Engineer: A tryptophan on an exposed strand stands out at this site, a broad aromatic surface that a binder could cover. The target is a Gnk2-homologous domain-containing protein from Fagaceae, and the binder is a 65-residue miniprotein.
Target sequence: MGDLSYKTPPSGFSFSSVGVKQYQTYGLALCRADVTDIDCGACVIEASSKIRKYCPNNKGAITWYENSQVKYSPSNFFGQIDKQNVIYAWSNQNVSDPTSFNPKVRKLLKELANQASENPKMYMTGTLKLDESRNLYGLVQCTRDLSGIDCNKCLHDAIKRQSDCCDGKQGGRVMTGSCNFRYDISTFFHA
Starting binder, our first template: MRVDIELRDGSGVRLEVPDDSRVRIPLPEDALRADDLVVIYTDEPAPVRISRRDLVRSRRVRRRR

Here is the predicted structure of the unmutated complex.
């Protein structure tokens, strides 16, 4: 697990395995593509430290930070969509017209999901104009062990879950072990 | 297993994870950044830990059946 902290910052993603046979551990780390190498390394180091602190006897764990995620398991999960682990987060502020707003969120995120699944970095950000003074900002990302087809499926499935947590909220996030999205009416990413 | 967390400011977090997972949500002193979302799964039984300053309500919903 320690080698992920050094391997991840250059590209924002790495995966590796350690051990032999029944003692094999598979791990992966993903940083948000718009963070610096320094911030990525710091996030992965901290995530690994928290795993050791809270899960000293566990064979597998996953952490989600704002700028990084780390997952490890005794089973080889590389290239497979994580359908078991999901975290949702939503902001405290509602929009005034959710019936008009919610379809715009899904439209932006679906467009970004299609673009990201064809991008070698499996990452895309975008903006949709809500009116003359307001924009909607979106970000989608997949772990790069996935195929483009599986990245697309993971993101579209995650977008379907928006109605379970986040309809009418000014900001929302869905994060699985394999892909994530975020939207907000305030900017949260850097170009 | 589902864990629903509501914060004082009306924001919230929900986790859907395997039933045998142990979920840890950081106390304020454990968080690196104000907006960090830290969820650590384990395969050992343990209570969910939640920051008392940010918590309005926590409910663990089991989906075994």
């Amino acid at each position: 697990m320690g080698d992920l902290s050094y391997k991840t910052p250059p590209s924002g993603f790495s995966f590796s395995s350690v051990g032999v046979k029944q003692y094999q551990t598979y791990g992966l780390a993903l940083c948000r593509a718009d963070v610096t190498d320094i911030d990525c390394g710091a996030c992965v180091i901290e995530a690994s430290s928290k795993i050791r602190k809270y899960c000293p006897n566990n064979k597998g764990a996953i952490t989600w930070y704002e700028n990084s995620q780390v997952k490890y398991s005794p089973s080889n999960f590389f290239g497979q969509i994580d359908k078991q682990n999901v975290i949702y987060a939503w902001s405290n502020q509602n929009v005034s017209d959710p019936t008009s707003f919610n379809p715009k969120v899904r439209k932006l995120l679906k467009e970004l999901a299609n673009q990201a699944s064809e991008n070698p970095k499996m990452y895309m950000t975008g903006t949709l104009k809500l009116d003359e003074s307001r924009n909607l900002y979106g970000l989608v990302q997949c772990t790069r062990d996935l195929s483009g087809i599986d990245c697309n499926k993971c993101l579209h499935d995650a977008i379907k879950r928006q109605s379970d947590c986040c309809d009418g909220k000014q900001g929302g996030r869905v994060m699985t072990g394999s892909c994530n999205f975020r939207y907000d009416i305030s900017t949260f990413f850097h170009a | 297993m589902r864990v629903d967390i509501e914060l004082r400011d009306g924001s919230g977090v929900r986790l859907e994870v395997p039933d045998d997972s142990r979920v840890r949500i950081p106390l304020p002193e454990d968080a690196l950044r104000a907006d960090d979302l830290v969820v650590i799964y384990t395969d050992e039984p343990a209570p969910v830990r939640i920051s008392r300053r940010d918590l309005v309500r926590s409910r663990r919903v089991r989906r075994r059946r």
Which tryptophan is it, and what surrounds it?

Analyst: It is target Trp90. Its strand, from Val86 to Trp90, pairs with binder strand 2, around Gly12 to Glu16. A neighboring target strand, Ala61 to Tyr65, pairs with binder strand 4, around Asp36 to Tyr41. Target Tyr54 adds another aromatic surface, target Lys50 and Lys59 bring positive charge, and target Glu66 brings negative charge. Everything said here about structure or outcome is a model's prediction; none of it has been measured. A mutant becomes the new template only if it is predicted to improve on the current one.

Engineer: Take p.Ile5Trp in strand 1 with p.Asp43Tyr in the loop after strand 4. What happens?

Analyst: Predicted binding is about the same, so the template stays. Binder Ile5 only grazes target Trp90, and Trp5 finds no lasting contact. Asp43 touches target Asn58 lightly, while Tyr43 rests against target Lys71. Both positions probably sit too far out for added aromatic bulk to matter much.

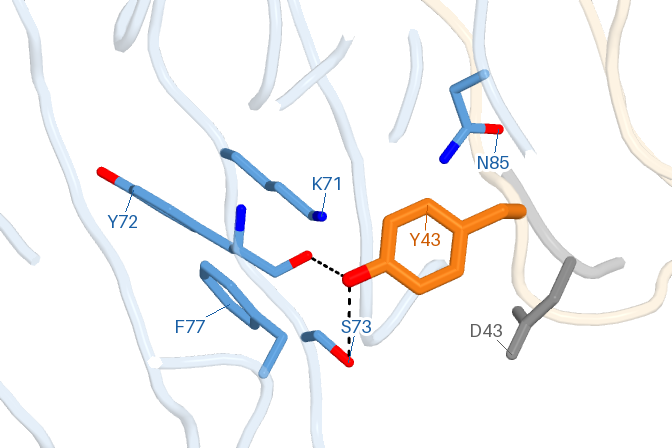
Close-up of p.Asp43Tyr, with the old side chain gray, the new one orange and target residues including Lys71, Tyr72 and Asn85 blue. The close-ups each come from a single predicted structure, whose polar contacts are dashed; only those that persist from model to model count as bonds in the text.

Engineer: Next is p.Thr42Ser, a trim of one methyl group in the same loop.

Analyst: The mutant is expected to bind about as well as the template, which is kept. Thr42 packs against target Cys55 and Asn58; Ser42 retains only a light touch on Asn58. The lost contact is small, which may be why the prediction hardly moves.

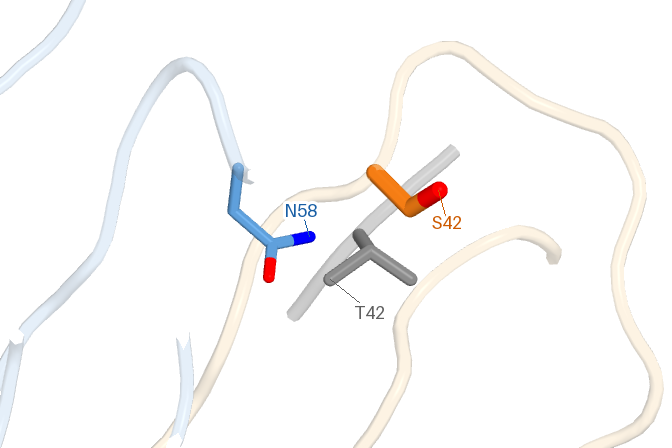
Close-up of p.Thr42Ser beside target Asn58.

Engineer: Now three substitutions around strand 2: p.Ser11His, p.Gly12Phe and p.Pro18Ser.

Analyst: This mutant is expected to be a weaker binder, and the template stands. In the template, Ser11 packs on target Ser91 and Asn92, Gly12 pairs backbone to backbone with target Trp90, and Pro18 packs on target Gln84. The mutant's placement is too uncertain to read new contacts. Large side chains at 11 and 12 may crowd a close strand pairing, but the three changes cannot be separated.

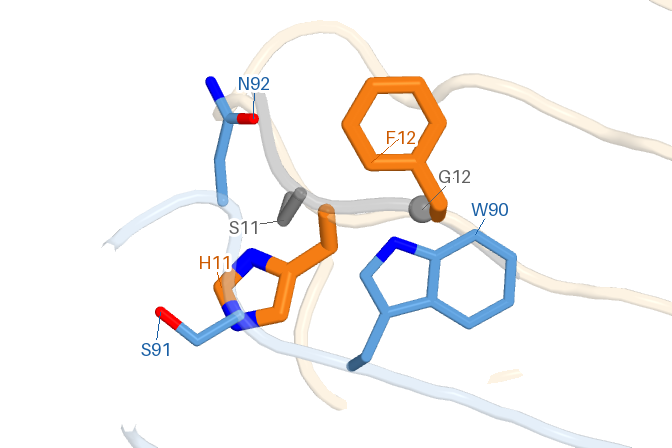
Close-up of p.Gly12Phe and p.Ser11His near target Trp90, Ser91 and Asn92.

Engineer: What about p.Ala34Asn and p.Asp35Pro, in the loop leading into strand 4?

Analyst: Predicted binding is stronger, and this mutant becomes the template. Ala34 had no steady contact, and Asn34 just reaches target Glu66. Asp35 had sat near Glu66, negative beside negative; Pro35 instead lightly meets target Trp64 and Met175. Binder Leu32 also gains packing on target Ala89, Trp90 and Ser91. Removing the like charge plausibly helps, though the two substitutions were made together.

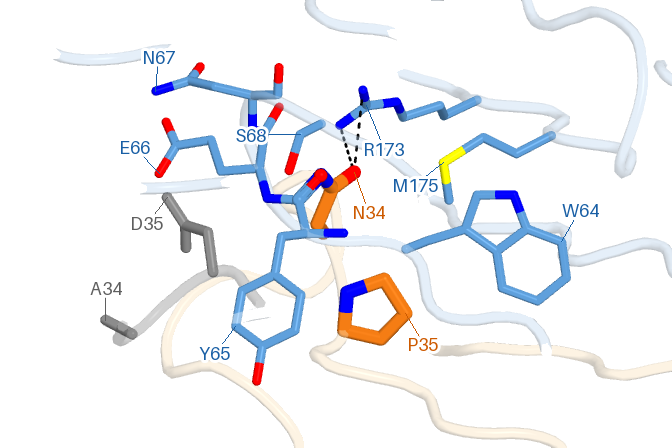
Close-up of p.Asp35Pro and p.Ala34Asn, with target Trp64, Glu66, Arg173 and Met175 among the residues drawn.

Engineer: Try p.Ser11Tyr in strand 2 with p.Val39Asp in strand 4.

Analyst: This one is expected to be a far weaker binder, so the template is unchanged. Ser11 packs on target Ser91 and Asn92. Val39 pairs with the backbone of target Ile62 and packs on Ile62 and Trp64. No dependable arrangement emerges for the mutant. A charged aspartate is a poor match for that greasy surface, which may account for much of the drop, although Tyr11 could contribute.

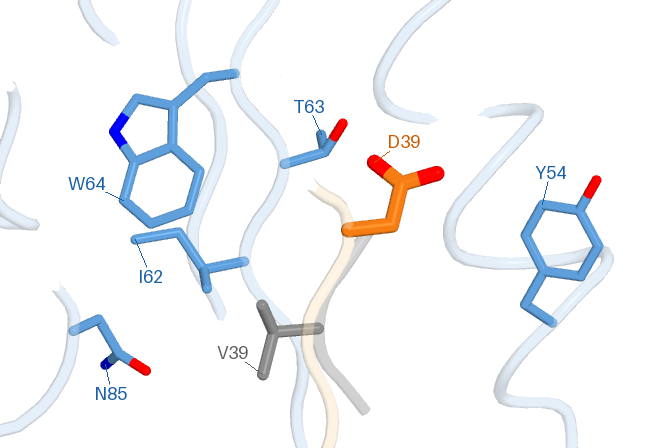
Close-up of p.Val39Asp near target Ile62, Trp64 and neighboring residues.

Engineer: And p.Asp9Leu, p.Leu32Tyr and p.Asn34Trp, all in loops?

Analyst: Predicted binding is much weaker; the template holds its place. Asp9 packs on target Asn92. Leu32 is busier, packing on target Ala89, Trp90, Ser91, Gly171 and Gly172, with its backbone hydrogen-bonded to target Arg173. Asn34 brushes target Glu66. The model cannot place the mutant reliably, so the contacts do not show which change does the harm. Bulkier residues at 32 and 34 may not fit together there.

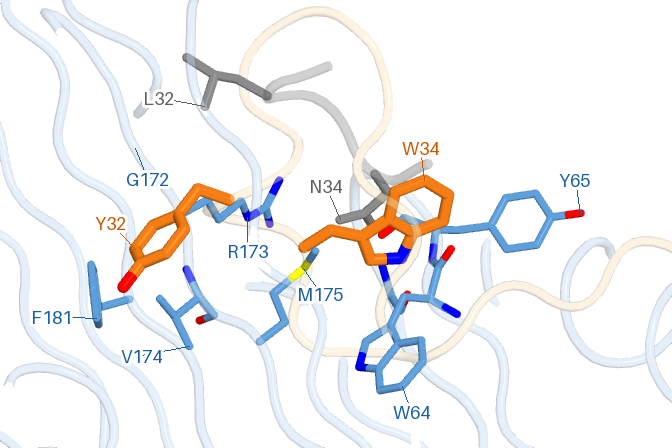
Close-up of p.Leu32Tyr and p.Asn34Trp, with target Trp64, Gly172, Arg173 and Met175 among the residues drawn.

Engineer: Consider three glutamates: p.Pro26Glu in strand 3, p.Tyr41Glu at the end of strand 4, and p.Thr42Glu just after it.

Analyst: The mutant is expected to be a stronger binder and is the new template. Tyr41 paired with the backbone of target Gly60, packed on Gly60 and Ala61, and hydrogen-bonded to target Asn85. Glu41 keeps the pairing, and its side chain adds a hydrogen bond to Gly60's backbone. Thr42 had no steady contact, whereas Glu42 forms a salt bridge with target Lys59. Glu26 touches nothing, as Pro26 did. Negative charge near a lysine is a likely benefit, but the trio was not split.

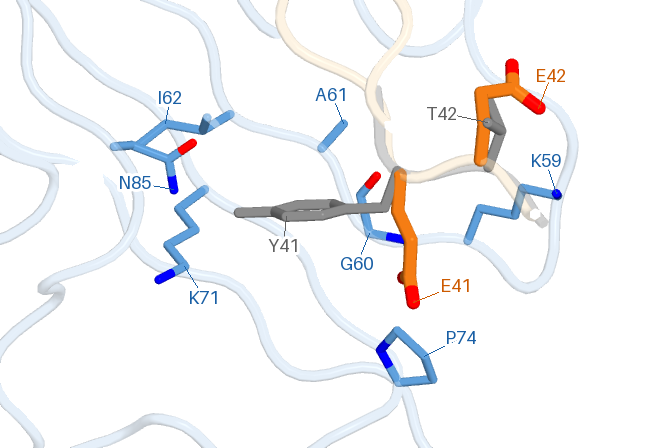
Close-up of p.Tyr41Glu and p.Thr42Glu, with target Lys59, Gly60, Ala61 and Asn85 among the residues drawn.

Engineer: Then p.Val38Phe alone, in strand 4.

Analyst: Predicted binding is essentially unchanged, and the template remains. Val38 packs on target Lys50 and Tyr54; Phe38 packs on Lys50, Ile51 and Thr63. Elsewhere, binder Arg33 gains a salt bridge with target Glu66 while Glu42 loses its own with Lys59. Those shifts may roughly cancel.

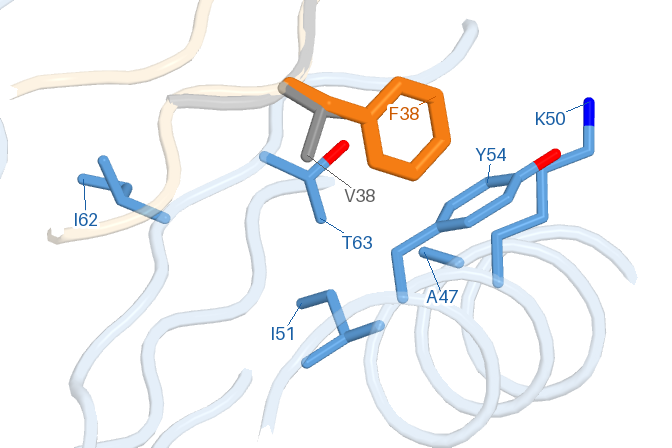
Close-up of p.Val38Phe near target Lys50, Ile51, Tyr54 and Thr63.

Engineer: Another single substitution: p.Val13Leu, in strand 2.

Analyst: Predicted binding is stronger, and the template now carries Leu13. Val13 only skims target Ile87, Tyr88, Ala89 and Trp90, whereas Leu13 packs firmly on Ala89. The gain comes despite losing the Glu42 salt bridge with Lys59. A somewhat larger nonpolar side chain probably covers this nonpolar patch better.

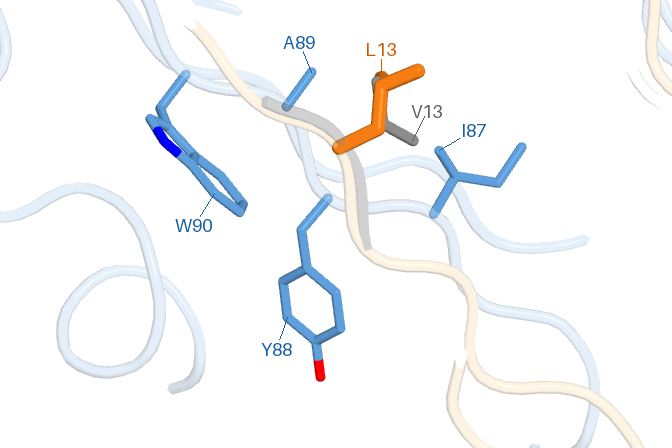
Close-up of p.Val13Leu near target Ile87, Tyr88, Ala89 and Trp90.

Engineer: How does p.Leu37Ile with p.Ile40His, both in strand 4, compare?

Analyst: It is expected to be a weaker binder, so the template is kept. Ile37 reproduces Leu37's contacts: backbone hydrogen bonds with target Thr63 and Trp64, and packing on Trp64 and Ile87. Ile40 packs on target Tyr54 and Cys55; His40 hydrogen-bonds to Tyr54's backbone and packs on Cys55 and Ala61. Asn34 also loses hydrogen bonds to target Glu66 and Arg173. Polar histidine may suit this greasy spot less well, though the pair leaves that open.

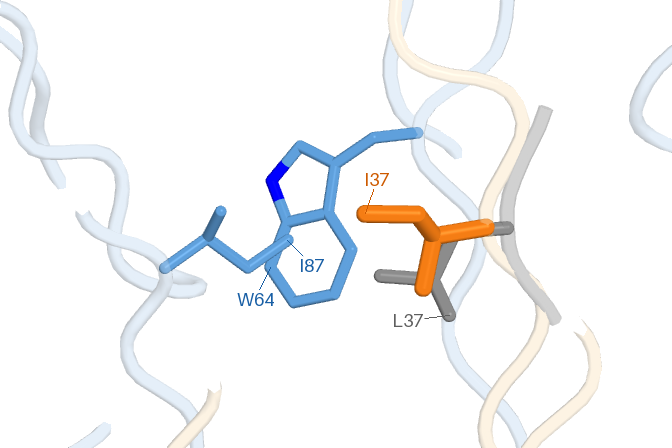
Close-up of p.Leu37Ile near target Trp64 and Ile87.

Engineer: What of p.Val17Leu, near the end of strand 2?

Analyst: No real change is predicted, and the template stays. Val17 brushes target Gln84 and Asn85, while Leu17 packs on Asn85. The extra bulk meets a polar residue, which may be why it earns little.

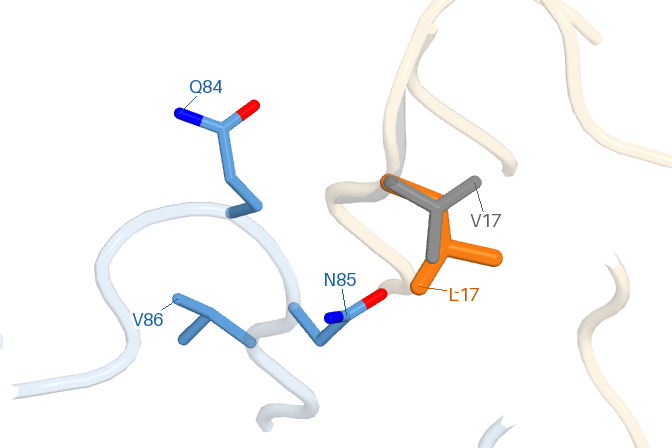
Close-up of p.Val17Leu near target Gln84, Asn85 and Val86.

Engineer: Now p.Leu13Val, p.Asn34Gly and p.Ile50Val together. The last is in strand 5.

Analyst: Predicted binding is weaker, and the template is retained. Val13 returns to skimming the strand that Leu13 packs on. Asn34 hydrogen-bonds to target Glu66's backbone and to target Arg173; Gly34, with no side chain to do so, only grazes Arg173. Binder residue 50 contacts nothing in either form. The setback at 13 agrees with the earlier single substitution, but the share due to Gly34 is unknown.

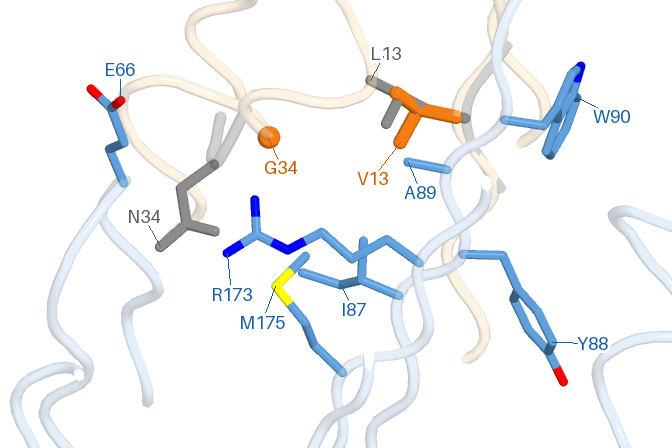
Close-up of p.Asn34Gly and p.Leu13Val, with target Glu66, Ala89, Trp90 and Arg173 among the residues drawn.

Engineer: Next, p.Arg24His and p.Glu26Val in strand 3, plus p.Asp43Glu in the loop.

Analyst: The mutant is predicted to bind about equally well, and the template does not change. His24 packs on target Tyr54 just as Arg24 does, and residue 26 still touches nothing. Asp43 has a salt bridge with target Lys59 that Glu43 lacks, but Glu42 picks one up. Keeping a negative partner for that lysine may explain the even result.

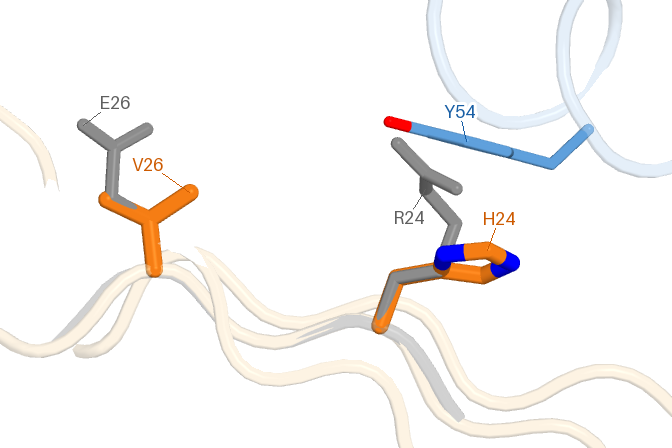
Close-up of p.Arg24His and p.Glu26Val near target Tyr54.

Engineer: And p.Pro18Thr after strand 2 with p.Leu32Phe in the loop?

Analyst: This mutant is expected to be a much weaker binder; the template survives. Thr18 still packs on target Gln84. Phe32 keeps Leu32's packing and adds target Arg173, but its backbone loses a hydrogen bond to target Arg182. Asn34 loses its hydrogen bonds to Glu66 and Arg173. These modest changes do not account for so large a drop, and neither substitution can be singled out.

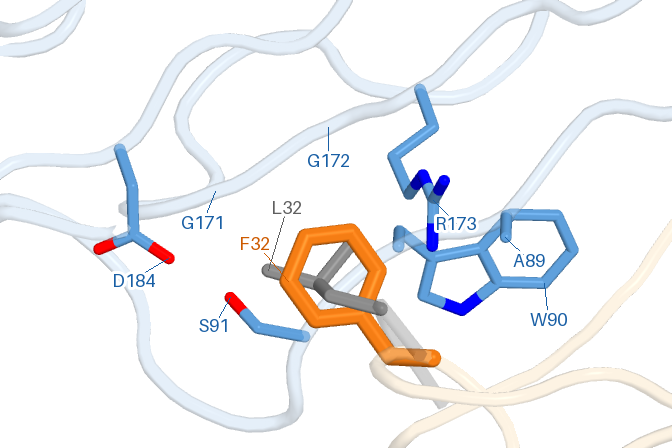
Close-up of p.Leu32Phe, with target Ala89, Trp90, Gly172 and Arg173 among the residues drawn.

Engineer: What about p.Arg24Thr, p.Leu37Pro and p.Glu41Tyr?

Analyst: Predicted binding is far weaker, so the template stands. Thr24 only grazes target Tyr54, where Arg24 packs. Pro37 loses the backbone hydrogen bonds with target Thr63 and Trp64 and most of the packing. Tyr41 packs on target Ala61 but gives up both hydrogen bonds with Gly60. Proline lacks the backbone hydrogen that strand pairing uses, so it is a strong suspect, not a proven one.

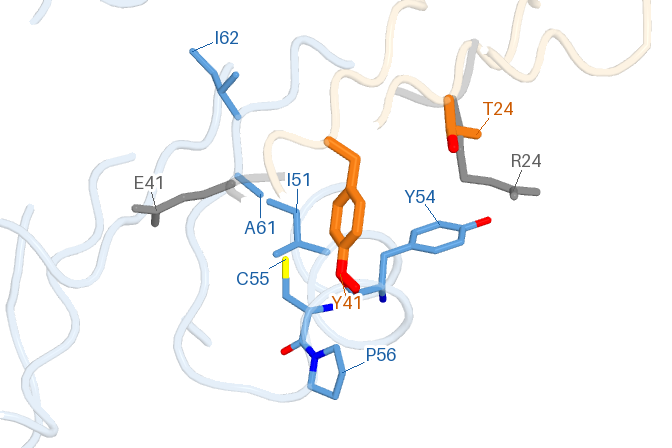
Close-up of p.Glu41Tyr and p.Arg24Thr, with target Tyr54, Ala61 and Ile62 among the residues drawn.

Engineer: Try p.Leu32Phe again, this time with p.Val38Leu in strand 4.

Analyst: The mutant is expected to be a stronger binder and becomes the template. Phe32 packs on target Ala89, Trp90, Ser91, Gly171, Gly172, Arg173 and Arg182, and its backbone still bonds to Arg173. Residue 38 shifts from target Lys50 to Tyr54. Pro35 now pairs with Glu66's backbone, although Asn34 loses its contacts. Broader aromatic cover beside Trp90 is a plausible reason, but Leu38 may share the credit.

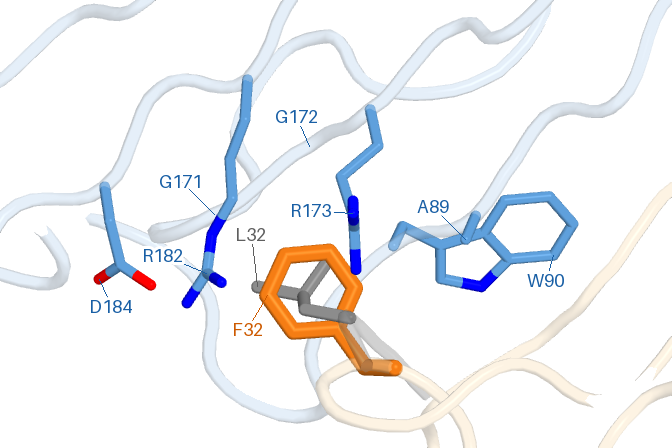
Close-up of p.Leu32Phe, with target Trp90, Gly172, Arg173 and Arg182 among the residues drawn.

Engineer: Which design is the overall best, and what does it teach?

Analyst: It is this latest template, expected to be a far stronger binder than the starting design.
Final binder: MRVDIELRDGSGLRLEVPDDSRVRIELPEDAFRNPDLLVIEEDEPAPVRISRRDLVRSRRVRRRR

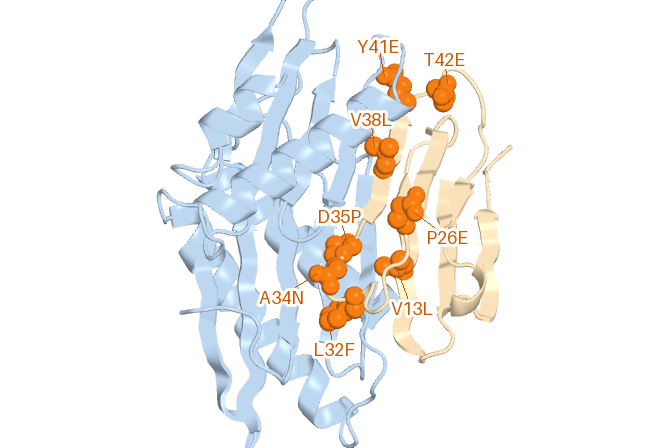
The whole final complex, target pale blue and binder pale orange, with side chains that differ from the start as orange spheres.

Engineer: So what does this target want from a binder?

Analyst: The predictions favor two well-paired strands. In strand 2, keep Gly12 against target Trp90 and a leucine at 13, the best-supported single change. Small Ser11 looks safer than His or Tyr, though both were tested only in company. In strand 4, keep nonpolar residues at 37, 39 and 40, and avoid proline or buried charge. Position 38 accepts Val, Phe or Leu.

At 32, a large nonpolar side chain belongs beside Trp90, but phenylalanine has a mixed record that depends on its companions. Near target Glu66, avoid negative charge; Asn34 with Pro35 did well as a pair. Near target Lys59, acidic residues at 41 and 42 look favorable, while 43 is forgiving. Pro18 is best left alone, since both mutants that replaced it fared worse, never by itself. Extra bulk at 5 or 17 promises little.